# Reading the interface of a minibinder against a bacterial acyltransferase

The starting design is a helical minibinder of 93 residues, modelled against the N-terminal helix and nearby loops of a bacterial acyltransferase. Nothing here is measured: structures and binding effects are all computational predictions.

Target sequence: MPLIRLMFAVHGVAWGRHWRIFGMPIIQRHRGSTIMLGDGLELRSWKASNPLAPSHPVVLATRRASARIQVGHGCGFTGATIVAATSVIIGDRVLVGANSTIVDTDFHPLTRAGREADILAGACAPVTIHDDAFIGMHCLILKGVTIGANSVIAAGSVVTRDVPPNVIAAGNPARVVKTL

Starting binder: SENERYVEAMRQFVDYFAAFALDPGTDDAVMRRRIENFRAEIEAEAEHLPGGVVLLPAERRLIDLAIQLFSTSDPGEKLRLIAALRQLVRENE

Structure prediction before any mutation:
């Protein structure tokens, strides 16, 4: 559908080769920031595009001029939300299940005094998700987290700390439950 | 249906263009160039590649109106063009 490709173009996001885009994603690119998406991308934003229908479109948002979202080749997202205030880097062949959220910022300061001083000064720290990771449905990946290659985040998990490669992590907060 | 998804995409697209056109932070020249580059790329692919996408008449008109929208600095003309874009969506419902 050429209108979807045009939406990426007007937001300054280059169109990749062999993309399969089902439904209009939401793109909110801050002026000066970058969103770079690799080839072979699959985004599912329509309820009918997946049996575990997304409750909302895929969202790709950058919050600051210096922010960066970078996604490697062969990735697939179903109604996922990715928000970068500094850096979210996703490798190759990463799957993000329905309605999972990846954020590198608190958005707002954690103290009342901090919010009174500057409501937009939430702490941020880079998120990195390495190749072949599989993020289950309804997961929350929080600021500063690195998810190692080939690791699985079980559905419904809240990841607050690094996950080593080649494991399954689960829970809130997520912990390693199995070595693959 | 497929037509309902198509009309919804057109509606969302028009809503985004209206928001961009009315936002004083928007660089109209950048928006126009992105839309023009997109049109040139699609037309070249349709001419030179097997299975290249051919724009439907409504898609072509929507793109032409969007280029005009970011080619004028006159607020009255911007509002008229936004109305024309919304009318185009209604014609396809």
């Amino acid at each position: 559908m050429p209108l979807i490709r045009l939406m990426f173009a007007v937001h300054g996001v280059a169109w990749g080769r062999h993309w399969r885009i089902f439904g209009m994603p939401i793109i909110q690119r801050h002026r000066g920031s970058t969103i770079m998406l690799g080839d072979g991308l699959e985004l599912r934003s329509w309820k009918a595009s997946n049996p575990l229908a997304p409750s909302h479109p895929v969202v790709l948002a950058t919050r600051r001029a210096s922010a960066r979202i970078q996604v490697g080749h062969g990735c697939g997202f179903t109604g996922a939300t990715i928000v970068a205030a500094t850096s979210v880097i996703i490798g190759d062949r990463v799957l993000v299940g329905a309605n999972s959220t990846i954020v590198d910022t608190d958005f707002h300061p954690l103290t009342r005094a901090g919010r009174e001083a500057d409501i937009l000064a939430g702490a941020c720290a880079p998120v990195t998700i390495h190749d072949d990771a599989f993020i289950g449905m309804h997961c929350l990946i929080l600021k500063g987290v690195t998810i190692g290659a080939n690791s699985v985040i079980a559905a419904g998990s809240v990841v607050t700390r690094d996950v080593p490669p080649n494991v399954i992590a689960a829970g809130n907060p997520a912990r390693v439950v199995k070595t693959l | 249906s497929e037509n309902e998804r198509y009309v919804e995409a057109m509606r969302q697209f028009v809503d985004y263009f209206a928001a961009f056109a009315l936002d004083p932070g928007t660089d109209d020249a950048v928006m126009r160039r992105r839309i023009e580059n997109f049109r040139a790329e699609i037309e070249a692919e349709a001419e030179h590649l097997p299975g290249g996408v051919v724009l439907l008449p409504a898609e072509r008109r929507l793109i032409d109106l969007a280029i005009q929208l970011f080619s004028t600095s006159d607020p009255g003309e911007k509002l008229r063009l936004i109305a024309a874009l919304r009318q185009l969506v209604r014609e396809n419902e």

Binder helices 1 and 2 supply most of the interface. Their Phe13, Phe17, Ile35 and Phe38 cover a hydrophobic strip formed by target Pro2, Leu6, Met7 and Val10. Toward one end, binder Glu41 and Glu45 form salt bridges with target Arg5; at the other, binder Arg34 hydrogen-bonds to the backbone of target Val10. Each trial is made from, and compared with, the best design so far, called the reference.

## 1. Glu45→Gln

The Glu45→Gln variant is predicted to bind worse than the reference. Glu45, on binder helix 2, pairs with target Arg5, whereas glutamine only grazes it. The two side chains are similar in size, so the missing negative charge is the likely cause. A new hydrogen bond from binder Tyr16 to the backbone of target Pro25 apparently cannot compensate. Glu45 stays.

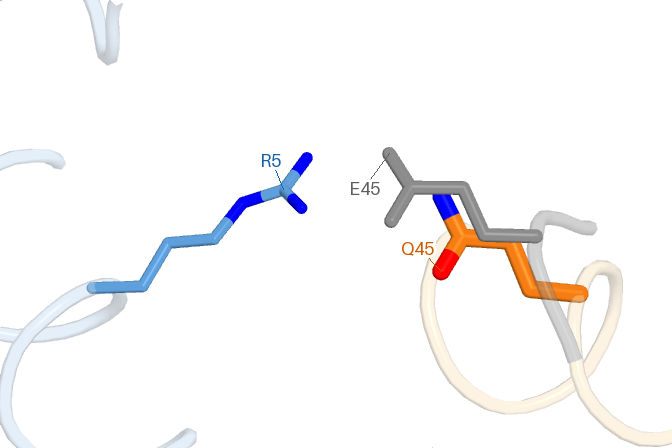
Glu45→Gln beside target Arg5, with the old side chain in gray, the new one in orange and the target in blue. Throughout, dashed lines are the polar contacts of just the one model drawn; a bond that most other predictions lack is treated as absent in the text.

## 2. Phe38→Asp

The predicted effect of Phe38→Asp is a large reduction in binding. The phenylalanine ring on helix 2 lies against target Pro2, Arg5 and Leu6. With aspartate, the binder cannot be placed reliably, so there are no new contacts to interpret. A short, charged group is plausibly costly to bury against this largely nonpolar surface. The swap is dropped.

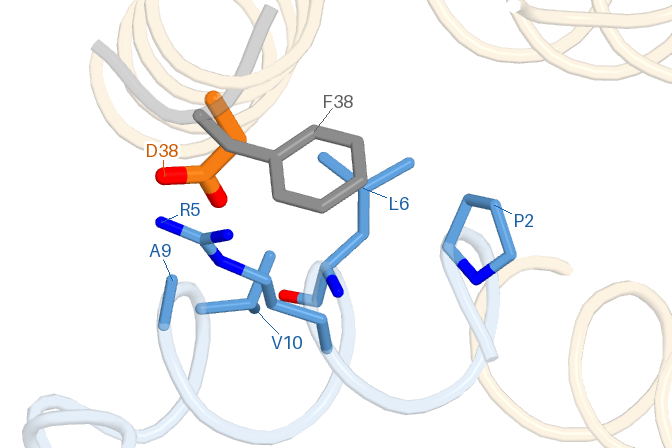
Phe38→Asp with target Pro2, Arg5, Leu6, Ala9 and Val10.

## 3. Tyr16→Val

With Tyr16→Val, the modelled association seems to improve greatly. Both side chains rest on target Met7 from helix 1. Elsewhere, binder Phe13 gains contact with target Met24, while binder Met10 loses target Leu3. Compact valine may keep the useful hydrophobic contact while letting the helix settle more comfortably, though the contacts hardly explain so large a gain. Val16 joins the reference.

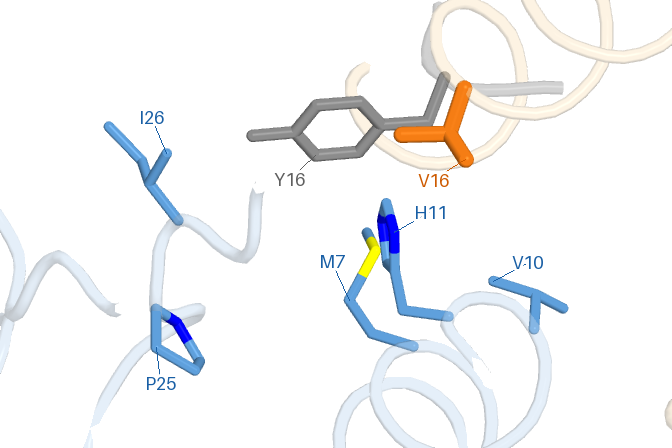
Tyr16→Val with target Met7, Val10, His11, Pro25 and Ile26.

## 4. Gln12→Asp

With Gln12→Asp, predicted binding stays about where it is. Glutamine on helix 1 leans on target Met24; the shorter aspartate gives that up and only brushes target Met7. This suggests that the glutamine's contact contributes little. The reference keeps Gln12.

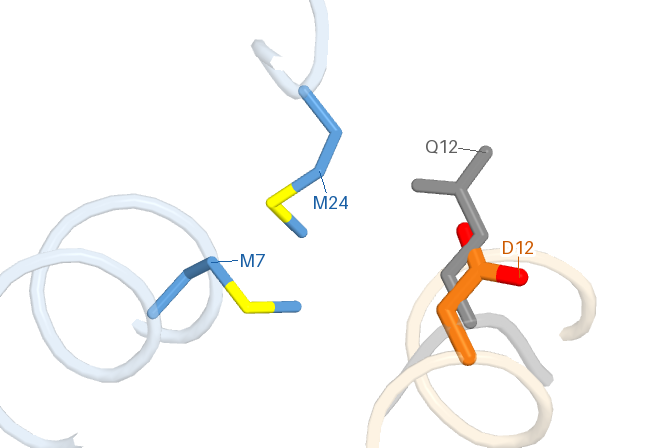
Gln12→Asp with target Met7 and Met24.

## 5. Tyr6→His and Ile63→Val

For Tyr6→His with Ile63→Val, computed binding goes up. Tyrosine on helix 1 sits against target Leu3, which histidine scarcely reaches. On helix 3, isoleucine and valine both make only glancing contact with target Leu6. Binder Gln12 also loses target Met24. These contacts do not explain the gain, and neither swap can take the credit alone. Both are carried forward.

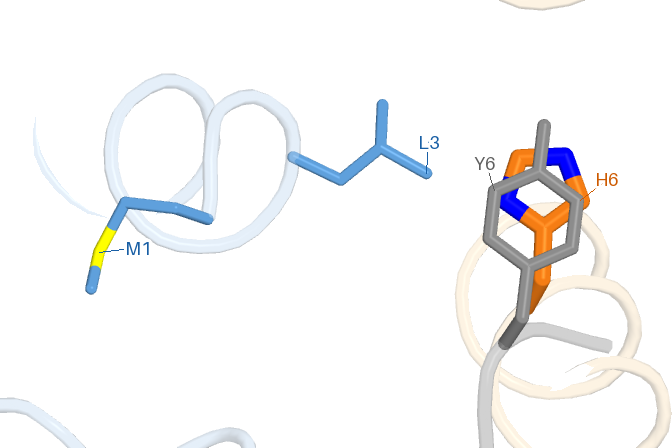
Tyr6→His with target Met1 and Leu3.

## 6. Thr26→Tyr

Compared with the reference, the Thr26→Tyr variant is predicted to bind about equally well. This binder loop position only skims target Arg31 with either side chain. An aromatic ring can stack against arginine, but no such close pairing appears here. Thr26 stays.

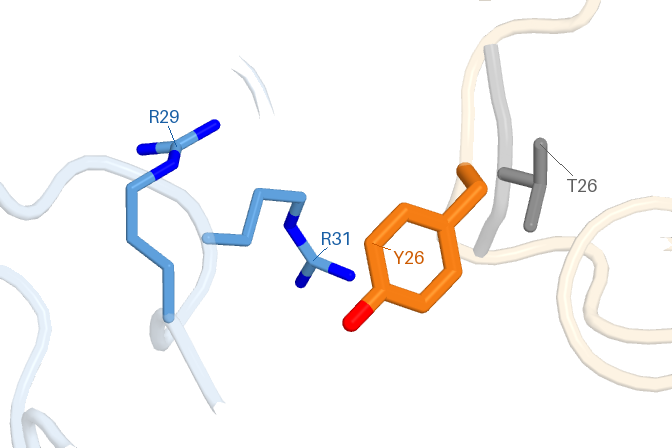
Thr26→Tyr with target Arg29 and Arg31.

## 7. Gly25→Glu

The computed effect of Gly25→Glu on binding is roughly neutral. A backbone hydrogen bond between this loop glycine and target Arg31 gives way to packing and a salt bridge with the same arginine. That looks attractive, but the ion pair may only repay the lost bond and the cost of ordering and desolvating glutamate. Gly25 is retained.

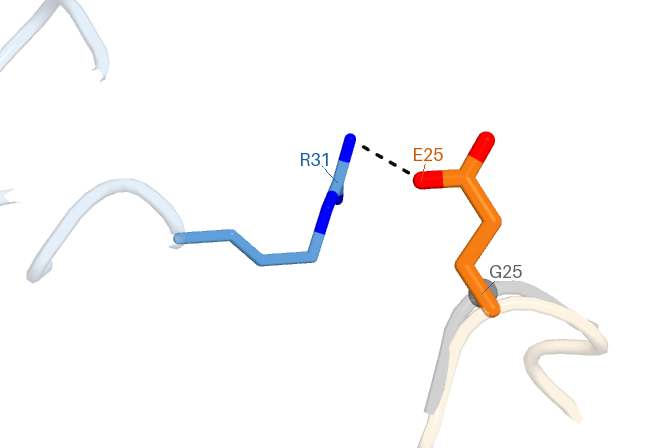
Gly25→Glu with target Arg31.

## 8. Arg34→Leu

With Arg34→Leu, the modelled association seems to deteriorate sharply. Arginine on helix 2 lies along target Ala9, Val10 and Gly12 and hydrogen-bonds to the Val10 backbone. Leucine removes a positive charge near target Arg29, but it cannot make that bond and only grazes target Leu6, Ala9 and Val10.

Other contacts loosen too: binder Ala9, Phe13 and Phe38 lose target Leu3, Val10 and Arg5, respectively, although binder Gln12 regains target Met24. Arginine's reach and bonding appear to outweigh any repulsion, and it stays.

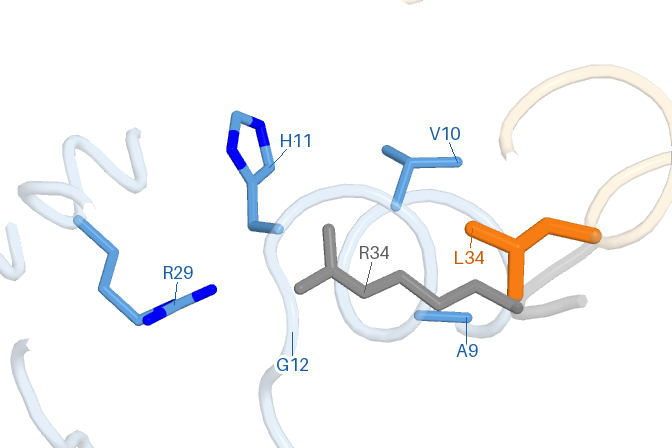
Arg34→Leu with target Ala9, Val10, His11, Gly12 and Arg29.

## 9. Arg34→Val

With Arg34→Val, predicted binding goes far down. Valine does nestle against target Ala9 and Val10, but it lacks the backbone hydrogen bond and the contact with target Gly12. Binder Ile42 loses target Arg5, while binder Gln12 picks up target Met24. Together with the leucine result, this suggests that hydrophobic contact alone cannot replace a long hydrogen-bond donor at the end of the target helix. Arg34 remains.

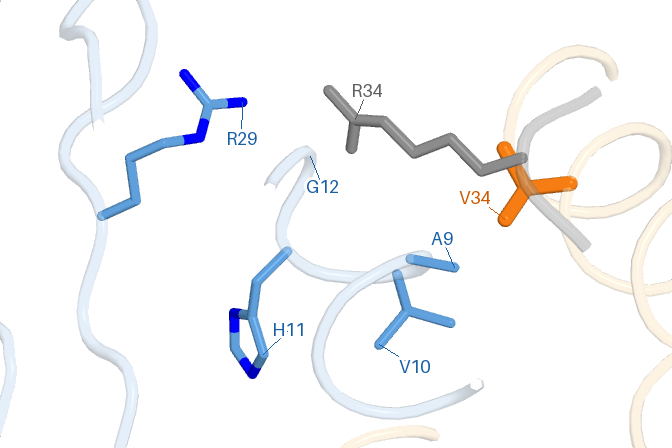
Arg34→Val with target Ala9, Val10, His11, Gly12 and Arg29.

## 10. Phe38→Gln

For Phe38→Gln, computed binding goes down. Glutamine hydrogen-bonds to target Arg5 and contacts Arg5, Leu6 and Ala9, but gives up the ring's contact with target Pro2. Helix 1 contacts also shuffle, with binder Phe13 losing target Met7 and Val10 and binder Phe17 gaining the latter.

Being longer and uncharged may make glutamine less damaging than aspartate, yet both results point to a preference for a broad nonpolar surface. Phe38 is kept.

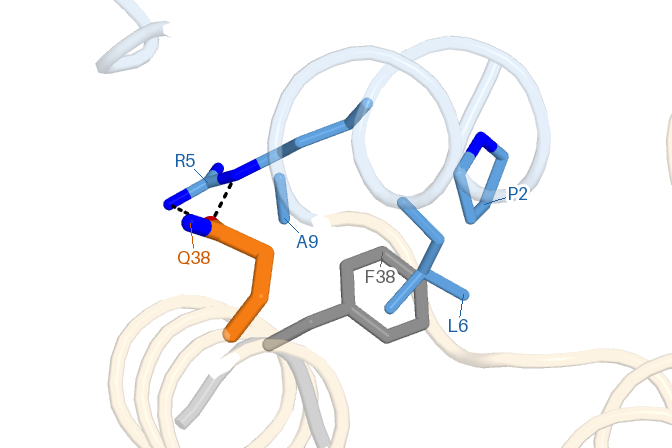
Phe38→Gln with target Pro2, Arg5, Leu6 and Ala9.

## 11. Phe13→Met

The Phe13→Met variant is predicted to bind better than the reference. In the reference, this helix 1 phenylalanine touches target Leu3, Leu6, Met7 and Val10. Methionine keeps them all and adds target Met24. Binder Met10, Gln12 and Phe17 also gain contact with target Leu3, Met24 and Leu6, respectively. A flexible hydrophobic chain probably follows this uneven surface better than a rigid ring. Met13 joins the reference.

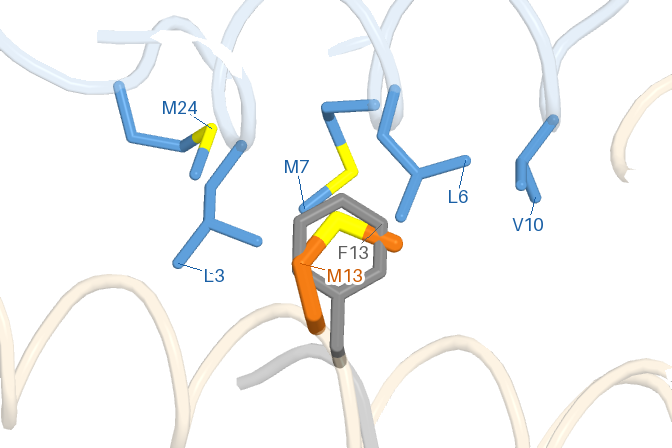
Phe13→Met with target Leu3, Leu6, Met7, Val10 and Met24.

## 12. Phe20→Glu

The predicted effect of Phe20→Glu on binding is about neutral. The ring on helix 1 rests against target His11, while glutamate leaves it and barely reaches target Arg31. In contrast to position 38, an acid can replace phenylalanine here, suggesting that this contact is peripheral. The reference keeps Phe20.

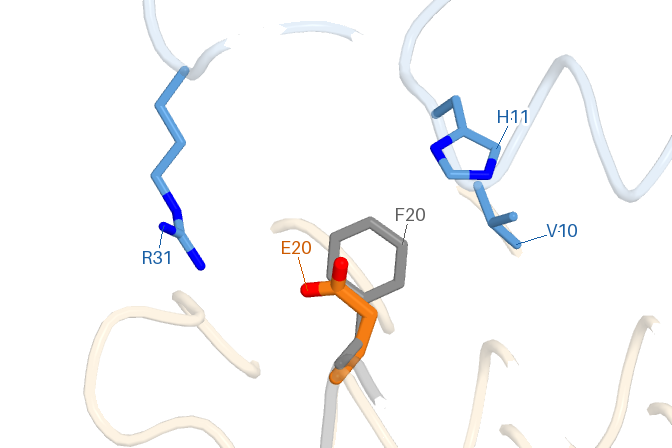
Phe20→Glu with target Val10, His11 and Arg31.

## 13. Gln12→Met and Leu49→Glu

With Gln12→Met and Leu49→Glu, the modelled association seems to hold. Methionine lies against target Met24 just as glutamine does, and binder loop position 49 has no lasting target contact either way. Unless the swaps offset each other, a greasier partner for target Met24 adds little. Neither is carried forward.

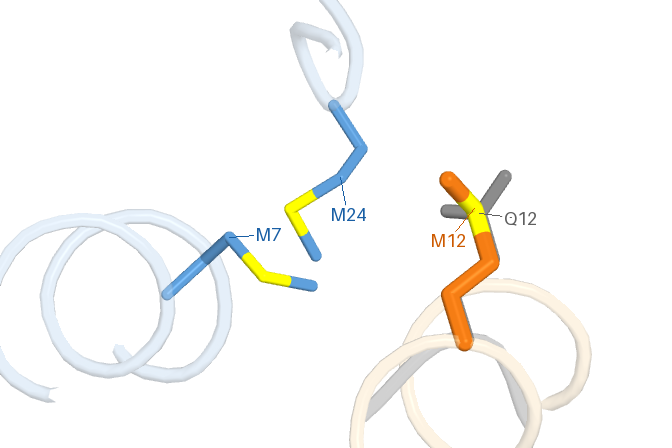
Gln12→Met with target Met7 and Met24.

## 14. Met13→Val and Ile42→Val

With Met13→Val and Ile42→Val, predicted binding more or less stays put. Val13 retains target Leu3, Leu6 and Met7 but not Val10 or Met24. Val42 on helix 2 still meets target Arg5, and binder His6 gains contact with target Leu3. Smaller hydrophobes thus seem tolerated, at least together, so methionine's extra reach may not be the source of its advantage over phenylalanine. The reference is unchanged.

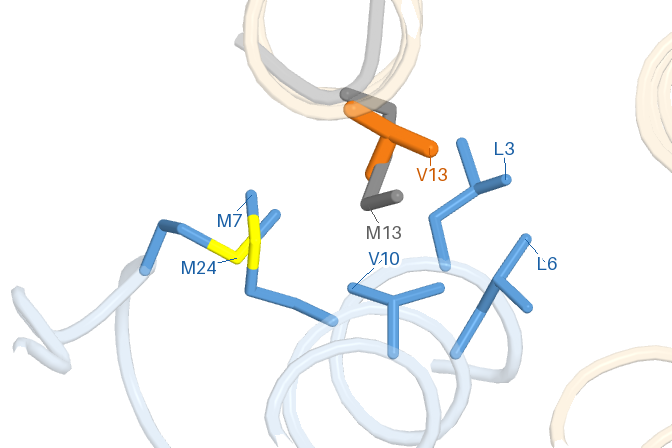
Met13→Val with target Leu3, Leu6, Met7, Val10 and Met24.

## 15. His6→Tyr

For His6→Tyr, computed binding is essentially unchanged. Histidine only brushes target Met1 and Leu3. Tyrosine settles back onto Leu3, but binder Met13 loses that same residue, so the changes may cancel. Histidine therefore seems unnecessary in this setting. That hints at a role for Val63 in trial 5 without proving it, because position 13 has changed since. His6 stays.

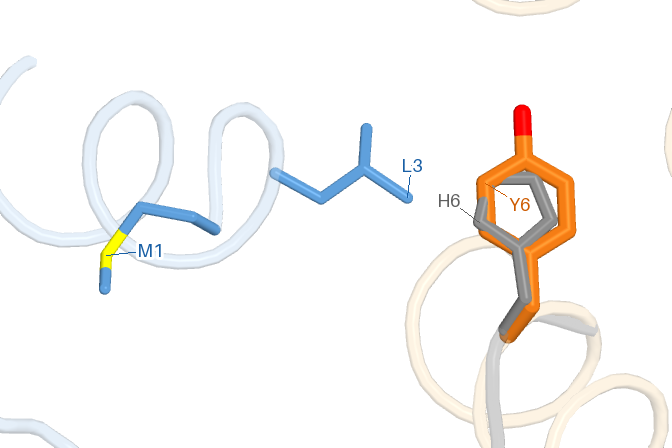
His6→Tyr with target Met1 and Leu3.

## What this target wants from a binder

The best design comes from trial 11. It carries Tyr6→His, Phe13→Met, Tyr16→Val and Ile63→Val, and is predicted to bind far better than the start, with a confidently modelled interface.

Final binder: SENERHVEAMRQMVDVFAAFALDPGTDDAVMRRRIENFRAEIEAEAEHLPGGVVLLPAERRLVDLAIQLFSTSDPGEKLRLIAALRQLVRENE

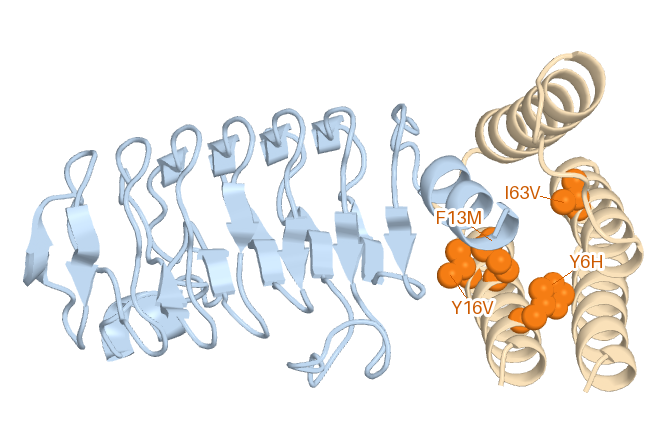
The final complex, with the target in pale blue, the binder in pale orange and side chains that differ from the start as orange spheres.

The predictions favor a well-fitted hydrophobic face over the target's N-terminal helix. On binder helix 1, that means compact valine at 16 against target Met7, and methionine at 13 across target Leu3, Leu6, Met7 and Val10, with valine a possible alternative. Both positions do better without their original rings. On helix 2, however, the ring of Phe38 is favored over target Pro2, Arg5 and Leu6.

The predictions also favor polar anchors flanking that face: binder Arg34 bonding to the backbone of target Val10, and a negative charge at binder position 45 for target Arg5. They argue against shorter hydrophobes at 34, polar or especially acidic side chains at 38, and neutralizing Glu45. The swaps tried at binder positions 12, 20, 25, 26 and 49 make little predicted difference, even when one adds a salt bridge.